# Designing a minibinder against a Burkholderiales thioredoxin-like protein

A phenylalanine on a surface loop is the landmark of this site on a thioredoxin-like fold domain-containing protein from Burkholderiales. Around it lie basic side chains, accessible loop backbone, and a helix bearing a proline and a tyrosine.

Target sequence: MAPATPTALPTPASLRGAAQAAAALGEPLVVMTTLAGCPYCDLVRNHHLLPMRRAGQVQAVQIDTRDRASNLQGFHGETTTPAEQAGVWKARFTPTVLFLGPQGQELAERLVGVAVADFYGEYLDTRLQEARKRLR

Starting minibinder, 86 residues: GELSEEAMRAIYEILYMLYLFIEGMSEGEFVREVSPLIRRLRRLAPEESTEELERMIRRQYYNHYVVEEGDEEYFEFLLRVFRENQ

Modelled complex:
């Protein structure tokens, strides 16, 4: 493809909107919390979430846990920031990957950090299967 | 740049253990679990001074954490355990 391959996931303007759009496809909204300079954020994004997104296999977005400047619509219509929302989730350690339904409910156990990189894809696939089942 | 991928992974694993400590792991269990990781990092980075490794650990701490009020005492405890294992 002539355009550059994306090196970031989309940053949503609205979590509610993104989660509702994903749910309309029978998919969880997959949210990766991230920080600049986080090598394991790069690993999860580049080796897993971006390739899966390109293949239409996941509805994934990212939020920067230090971003206190951007407006973000939360699940209840409130205006928040990515940093504040990460605080609500208690997602202090990056990357954290959440599997969310249209009301912001966690549909599967979040993945915190990357403890065993070789198995990360399998953990991700298992969580996606569980989340999809709960959306049925 | 100058640390190997294996040494950077060791730092990441140390910081994951700090996360578990902040979330409620006991002090004794933290020391038991983190000490071998610290010794592994020392072996993987034999040319770096203790102070340089501390700076690298602190840099990666800020790269992976949103620091909350009260969290710094846990990080400073980690640095004390780190120094004791040098």
């Amino acid at each position: 493809m002539a355009p550059a391959t994306p090196t970031a996931l989309p940053t949503p303007a609205s979590l509610r909107g993104a989660a509702q759009a994903a749910a309309a496809l029978g998919e969880p909204l997959v949210v990766m919390t991230t920080l600049a300079g986080c090598p394991y954020c790069d690993l999860v994004r580049n080796h897993h979430l971006l390739p899966m997104r390109r293949a239409g296999q996941v509805q994934a977005v990212q939020i920067d846990t230090r971003d206190r400047a951007s407006n973000l619509q939360g699940f209840h219509g409130e205006t928040t920031t990515p940093a504040e929302q990460a605080g609500v989730w208690k997602a202090r350690f990056t990357p954290t990957v959440l599997f969310l339904g249209p009301q912001g409910q966690e549909l599967a156990e979040r993945l915190v950090g990357v403890a065993v990189a070789d198995f990360y894809g399998e953990y991700l696939d298992t969580r996606l299967q569980e989340a999809r089942k709960r959306l049925r | 740049g100058e640390l190997s991928e294996e040494a950077m992974r060791a730092i990441y694993e140390i910081l994951y253990m700090l996360y578990l400590f902040i979330e409620g792991m006991s002090e004794g269990e933290f020391v038991r679990e983190v000490s071998p990781l610290i010794r592994r990092l020392r072996r993987l980075a034999p040319e770096e001074s203790t102070e340089e490794l501390e700076r690298m650990i602190r840099r990666q701490y800020y790269n992976h954490y949103v620091v909350e009020e009260g969290d710094e005492e846990y990080f400073e405890f980690l640095l004390r355990v780190f120094r004791e294992n040098q």

Every structure and outcome here is a prediction, with no binding experiment behind it.

Initially, the binder's first helix lays Tyr12, Tyr16 and Tyr19 against that phenylalanine, target Phe93. Binder His64, ending helix 3, also meets it, and the following loop runs past target Arg66 and Arg92. Each mutant is made from, and compared with, the best design so far.

## 1. Q60I

The substitution Q60I is expected to reduce affinity and is dropped. Binder Gln60, in helix 3, only grazes target Gly37 and Pro39, yet the isoleucine mutant cannot be placed reliably on the target. Such light contacts do not explain the loss.

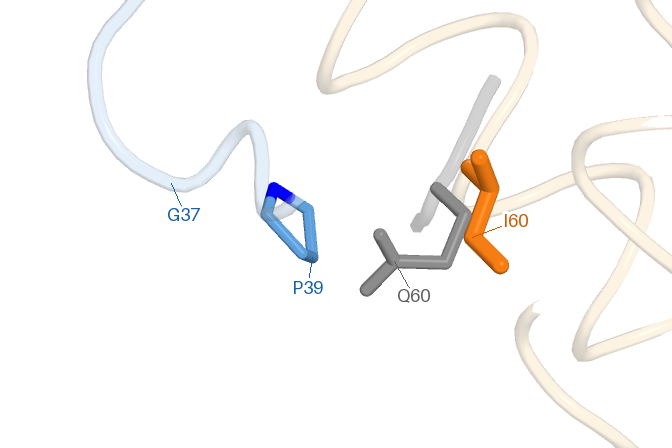
Q60I beside target Gly37 and Pro39, with the old side chain gray, the new one orange and target residues blue. In every panel, a dashed line is a polar contact in that particular model; only those that persist from model to model count as bonds in the text.

## 2. L15H

L15H leaves predicted affinity about the same, so leucine stays in helix 1. Histidine rests against target Phe93, which leucine only brushes. Elsewhere, polar contacts form with target Lys90 and Arg92 while hydrogen bonds to target Arg66 and Gly37 disappear, perhaps an even trade.

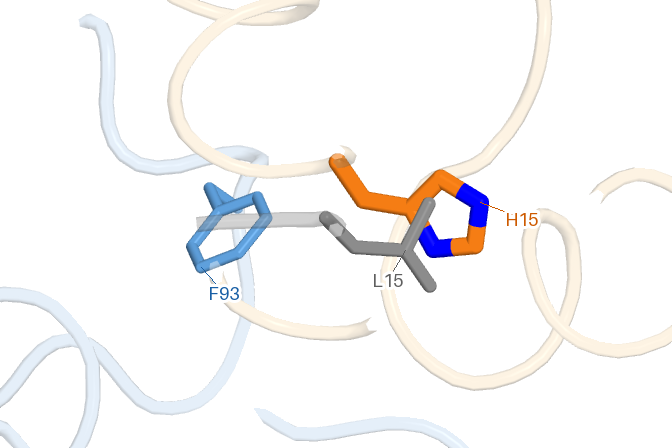
L15H next to target Phe93.

## 3. Y12F

Little change in affinity is expected from Y12F, which is not kept. Without its hydroxyl, this helix 1 residue loses a hydrogen bond to the backbone of target Val114, but still lies against target Tyr40 and Phe93. The ring probably matters more than that bond.

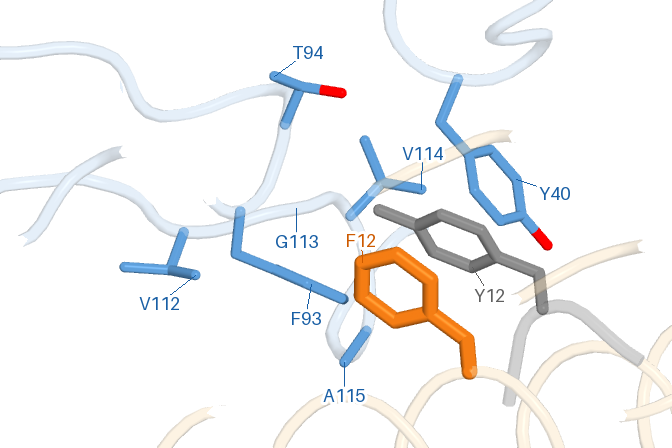
Y12F among target Tyr40, Phe93, Gly113, Val114 and Ala115.

## 4. E68D

E68D is predicted to be roughly neutral for affinity, and the starting design stands. In the binder's loop, Glu68 reaches target Arg92, whereas the shorter aspartate makes no lasting contact. Binder Glu23 gains a salt bridge to that arginine, which may compensate.

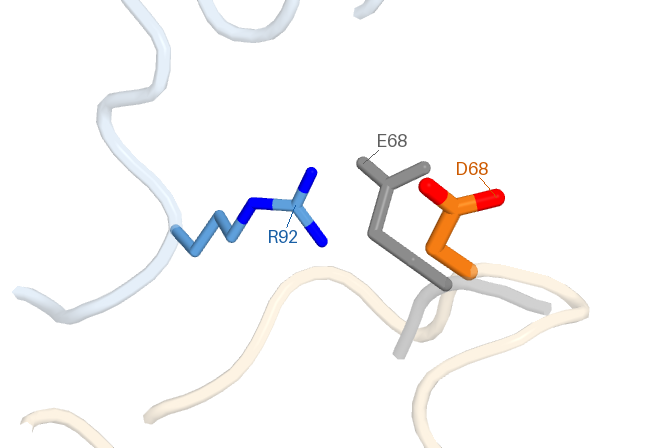
E68D near target Arg92.

## 5. V67P

V67P is expected to enhance affinity, making this mutant the best design so far. Neither residue at this loop position contacts the target steadily, so proline may act by restricting the loop's shape. Binder Tyr19 and His64 gain hydrogen bonds to the backbone of target Lys90 and Thr94, respectively, and His64 meets target Tyr40. Binder Val66, however, loses its backbone bond to target Arg92.

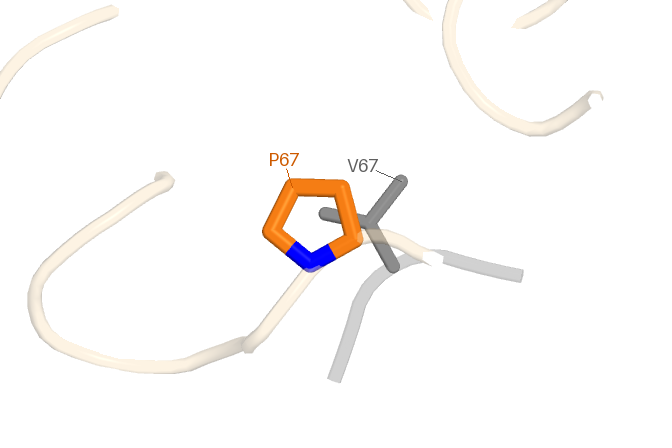
V67P, with no target residue near enough to draw.

## 6. Y65Q

With Y65Q, affinity is expected to fall, so tyrosine remains. Binder Tyr65, in the loop, lies against target Arg92 and hydrogen-bonds to it, while glutamine touches target Phe93 instead. An aromatic ring offers arginine a broad surface, and losing it is a plausible cost.

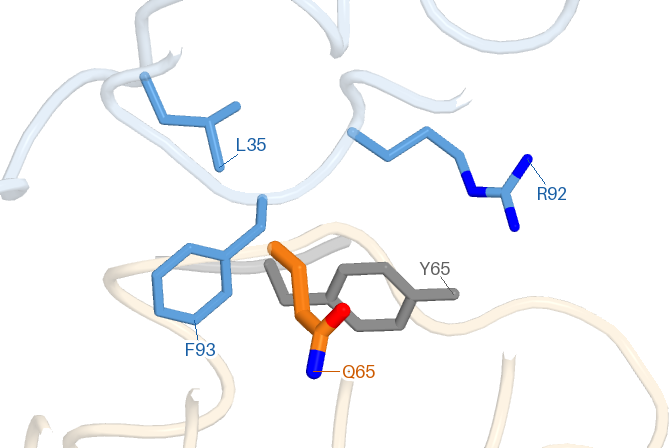
Y65Q with target Leu35, Arg92 and Phe93.

## 7. Y65L

Y65L is expected to leave affinity essentially unchanged and is not adopted. Leucine gives up the hydrogen bond to target Arg92 but stays against it, and binder Tyr19 joins in. Beside the glutamine result, this suggests that covering the arginine matters more than hydrogen bonding here.

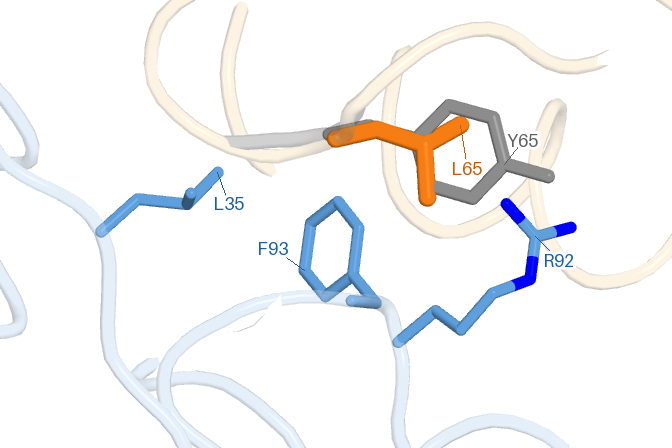
Y65L beside target Leu35, Arg92 and Phe93.

## 8. Y19D

Reduced affinity is predicted for Y19D, which is set aside. From helix 1, Tyr19 touches target Phe93 and hydrogen-bonds to the backbone of target Lys90. Aspartate keeps only the Phe93 contact, and a short, charged side chain is probably a poor partner for that ring.

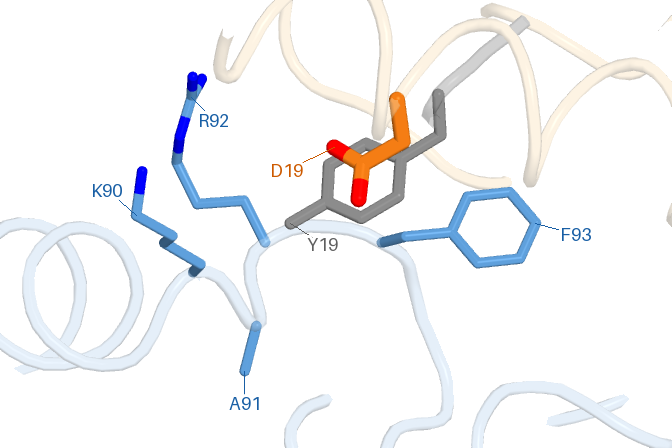
Y19D alongside target Lys90, Ala91, Arg92 and Phe93.

## 9. E23W

The helix 1 substitution E23W is expected to reduce affinity and is discarded. Tryptophan leans on target Lys90 but cannot replace glutamate's salt bridge to it, and binder Arg9 loses touch with target Tyr40. Either the missing charge or the added bulk could be responsible.

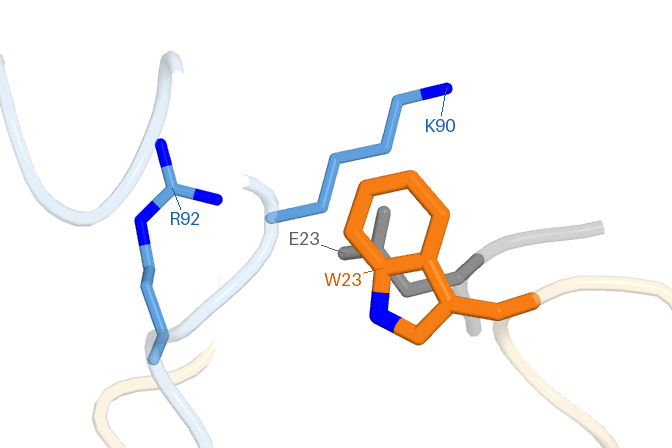
E23W near target Lys90 and Arg92.

## 10. V66L

V66L lowers predicted affinity, so the loop keeps its valine. Binder Val66 nestles against target Leu35 and Arg66. Leucine retains the latter contact and gains a backbone hydrogen bond to target Arg92, but loses Leu35, while binder Arg9 leaves target Tyr40. The more compact valine seems to fit better.

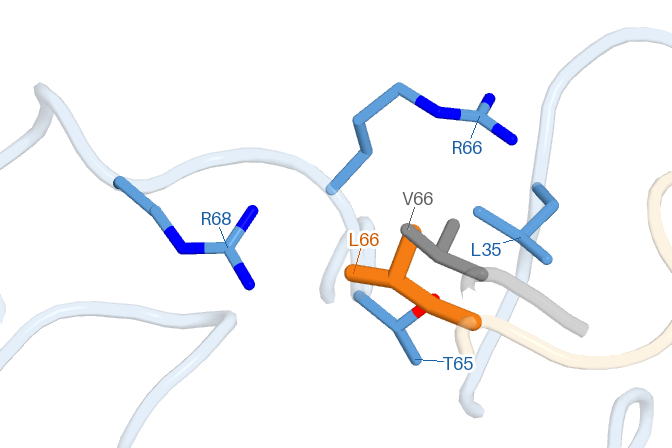
V66L among target Leu35, Thr65, Arg66 and Arg68.

## 11. N63M

Enhanced affinity is expected from N63M, which joins V67P in the best design so far. In helix 3, Asn63 sits against target Gly37, whereas methionine reaches target Pro39. Its flexible, nonpolar chain plausibly suits the proline ring. Binder Tyr12 also gains a hydrogen bond to the backbone of target Gly113, although binder Arg9 parts from target Tyr40.

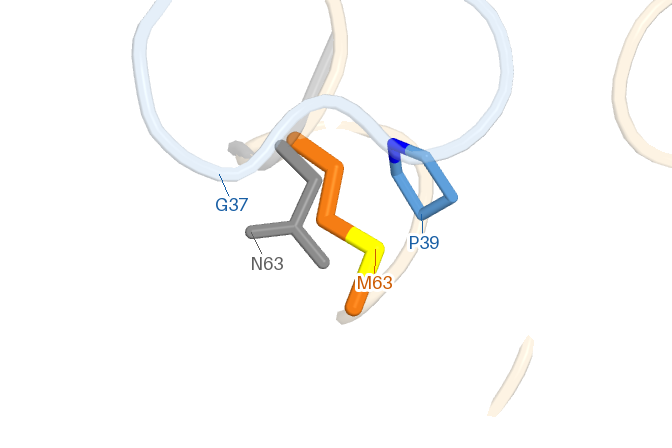
N63M beside target Gly37 and Pro39.

## 12. E68W

E68W is expected to reduce affinity sharply and is rejected. The loop's salt bridge to target Arg92 gives way to a tryptophan contact with target Gly87. Although helix 1 gains some contacts, binder Met63 and His64 lose target Pro39 and Tyr40, respectively. Since aspartate is tolerated in mutant 4 without a steady contact, bulk or lost negative charge may matter more than the bridge itself.

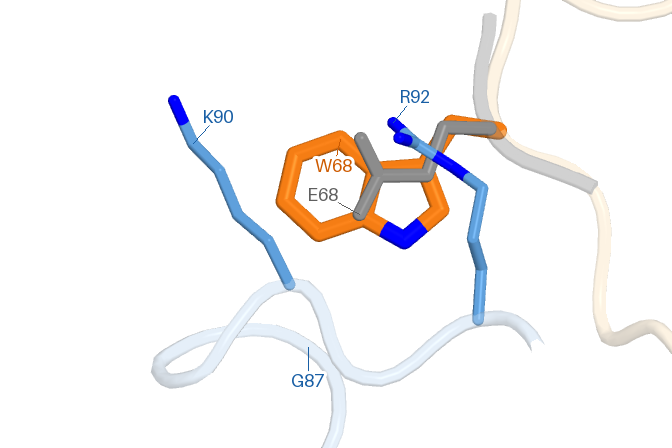
E68W with target Gly87, Lys90 and Arg92, the old binder overlaid on the new pose.

## 13. H64Y

H64Y is expected to enhance affinity and is carried forward with V67P and N63M. Like histidine, tyrosine touches target Tyr40 and Phe93 and pairs its backbone with that of target Thr94. It gives up histidine's side-chain bond to Thr94 but adds contacts with target Cys38 and Pro39, so the larger ring probably fills this space more completely.

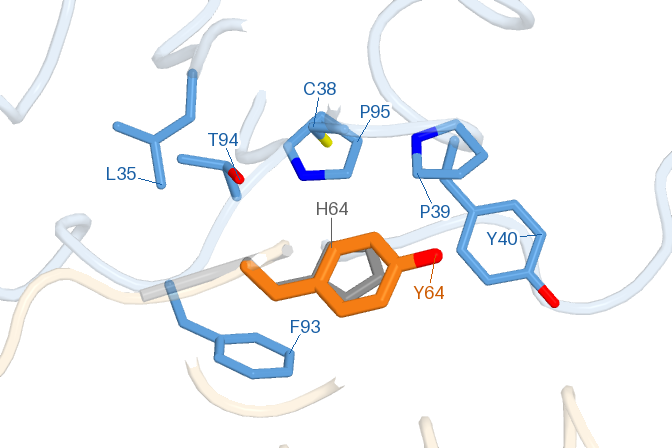
H64Y among target Cys38, Pro39, Tyr40, Phe93 and Thr94.

## 14. Y65I

A large drop in affinity is predicted for Y65I, so tyrosine stays. Binder Tyr65 now spans target Arg92 and Phe93. Isoleucine keeps only the phenylalanine, which binder Leu15 stops touching. As with glutamine, the arginine contact is lost. Unlike leucine, isoleucine branches right beside the backbone, which may sit badly in this loop, though the two are tested in different designs.

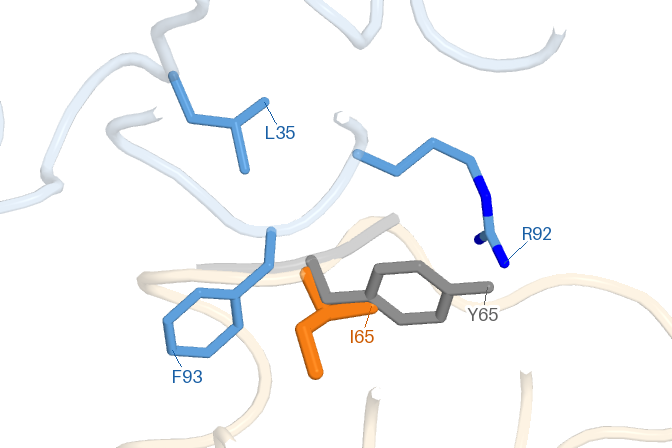
Y65I next to target Leu35, Arg92 and Phe93.

## 15. Y64G

Y64G is expected to reduce affinity greatly and is not retained. Glycine removes the ring lying against target Cys38, Pro39, Tyr40 and Phe93, and no dependable bound arrangement emerges. Lost packing is the likely cause, and glycine's flexibility may also loosen the end of helix 3.

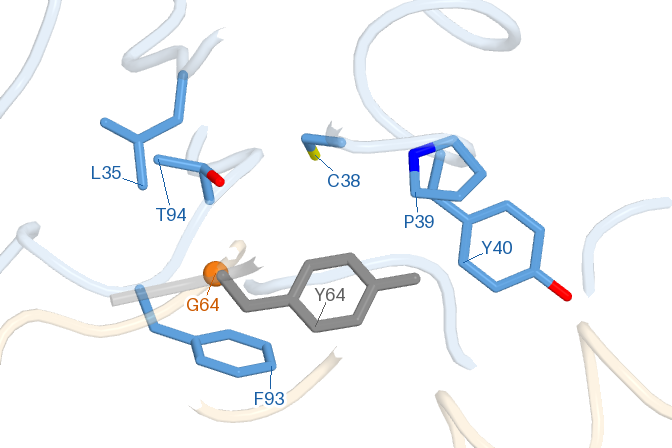
Y64G with target Cys38, Pro39, Tyr40, Phe93 and Thr94.

## 16. E23D

For E23D, the expectation is reduced affinity, and glutamate stays. Binder Glu23 here rests against target Lys90, while aspartate forms a salt bridge with it. Despite this and new hydrogen bonds elsewhere, binder Leu15 loses target Phe93, and binder Tyr19 loses its packing against target Lys90 and its bond to the backbone of target Ala91. The shorter side chain may make its bridge at the expense of helix 1's fit.

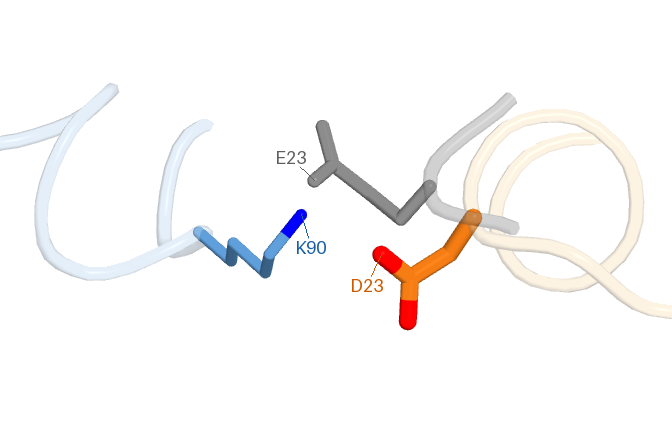
E23D beside target Lys90.

## The final design

The best design overall is mutant 13, combining N63M, H64Y and V67P. It has a confidently modelled interface and is expected to bind far more strongly than the starting design.

Final sequence: GELSEEAMRAIYEILYMLYLFIEGMSEGEFVREVSPLIRRLRRLAPEESTEELERMIRRQYYMYYVPEEGDEEYFEFLLRVFRENQ

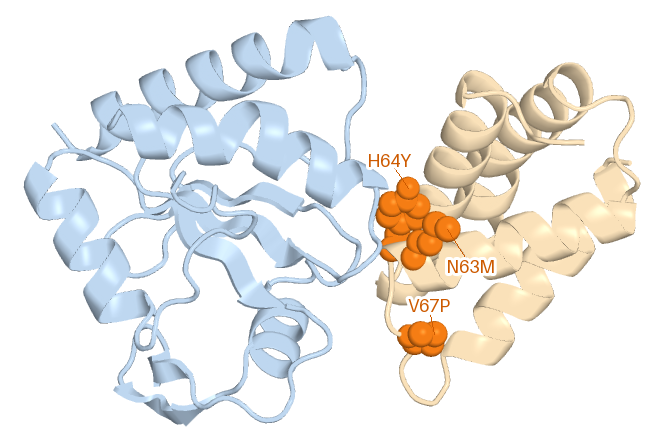
The whole final complex, with the target pale blue, the binder pale orange and the side chains changed by N63M, H64Y and V67P as orange spheres.

## What this target wants

The predictions favor surrounding target Phe93 with aromatic and nonpolar side chains, here binder Tyr12, Leu15, Tyr16, Tyr19, Tyr64 and Tyr65. On the binder, position 64 does best with a large ring that also reaches target Cys38, Pro39 and Tyr40, and position 63 with methionine against that proline. Position 12 can spare its hydroxyl.

In the binder's loop, they favor tyrosine or leucine at 65 against target Arg92, compact valine at 66, proline at 67 and an acidic residue at 68. In helix 1, glutamate at 23 suits target Lys90.

The binder changes to avoid, on these predictions, are above all glycine at 64, isoleucine at 65 and tryptophan at 68. Also disfavored are aspartate at 19, aspartate or tryptophan at 23, isoleucine at 60, glutamine at 65 and leucine at 66.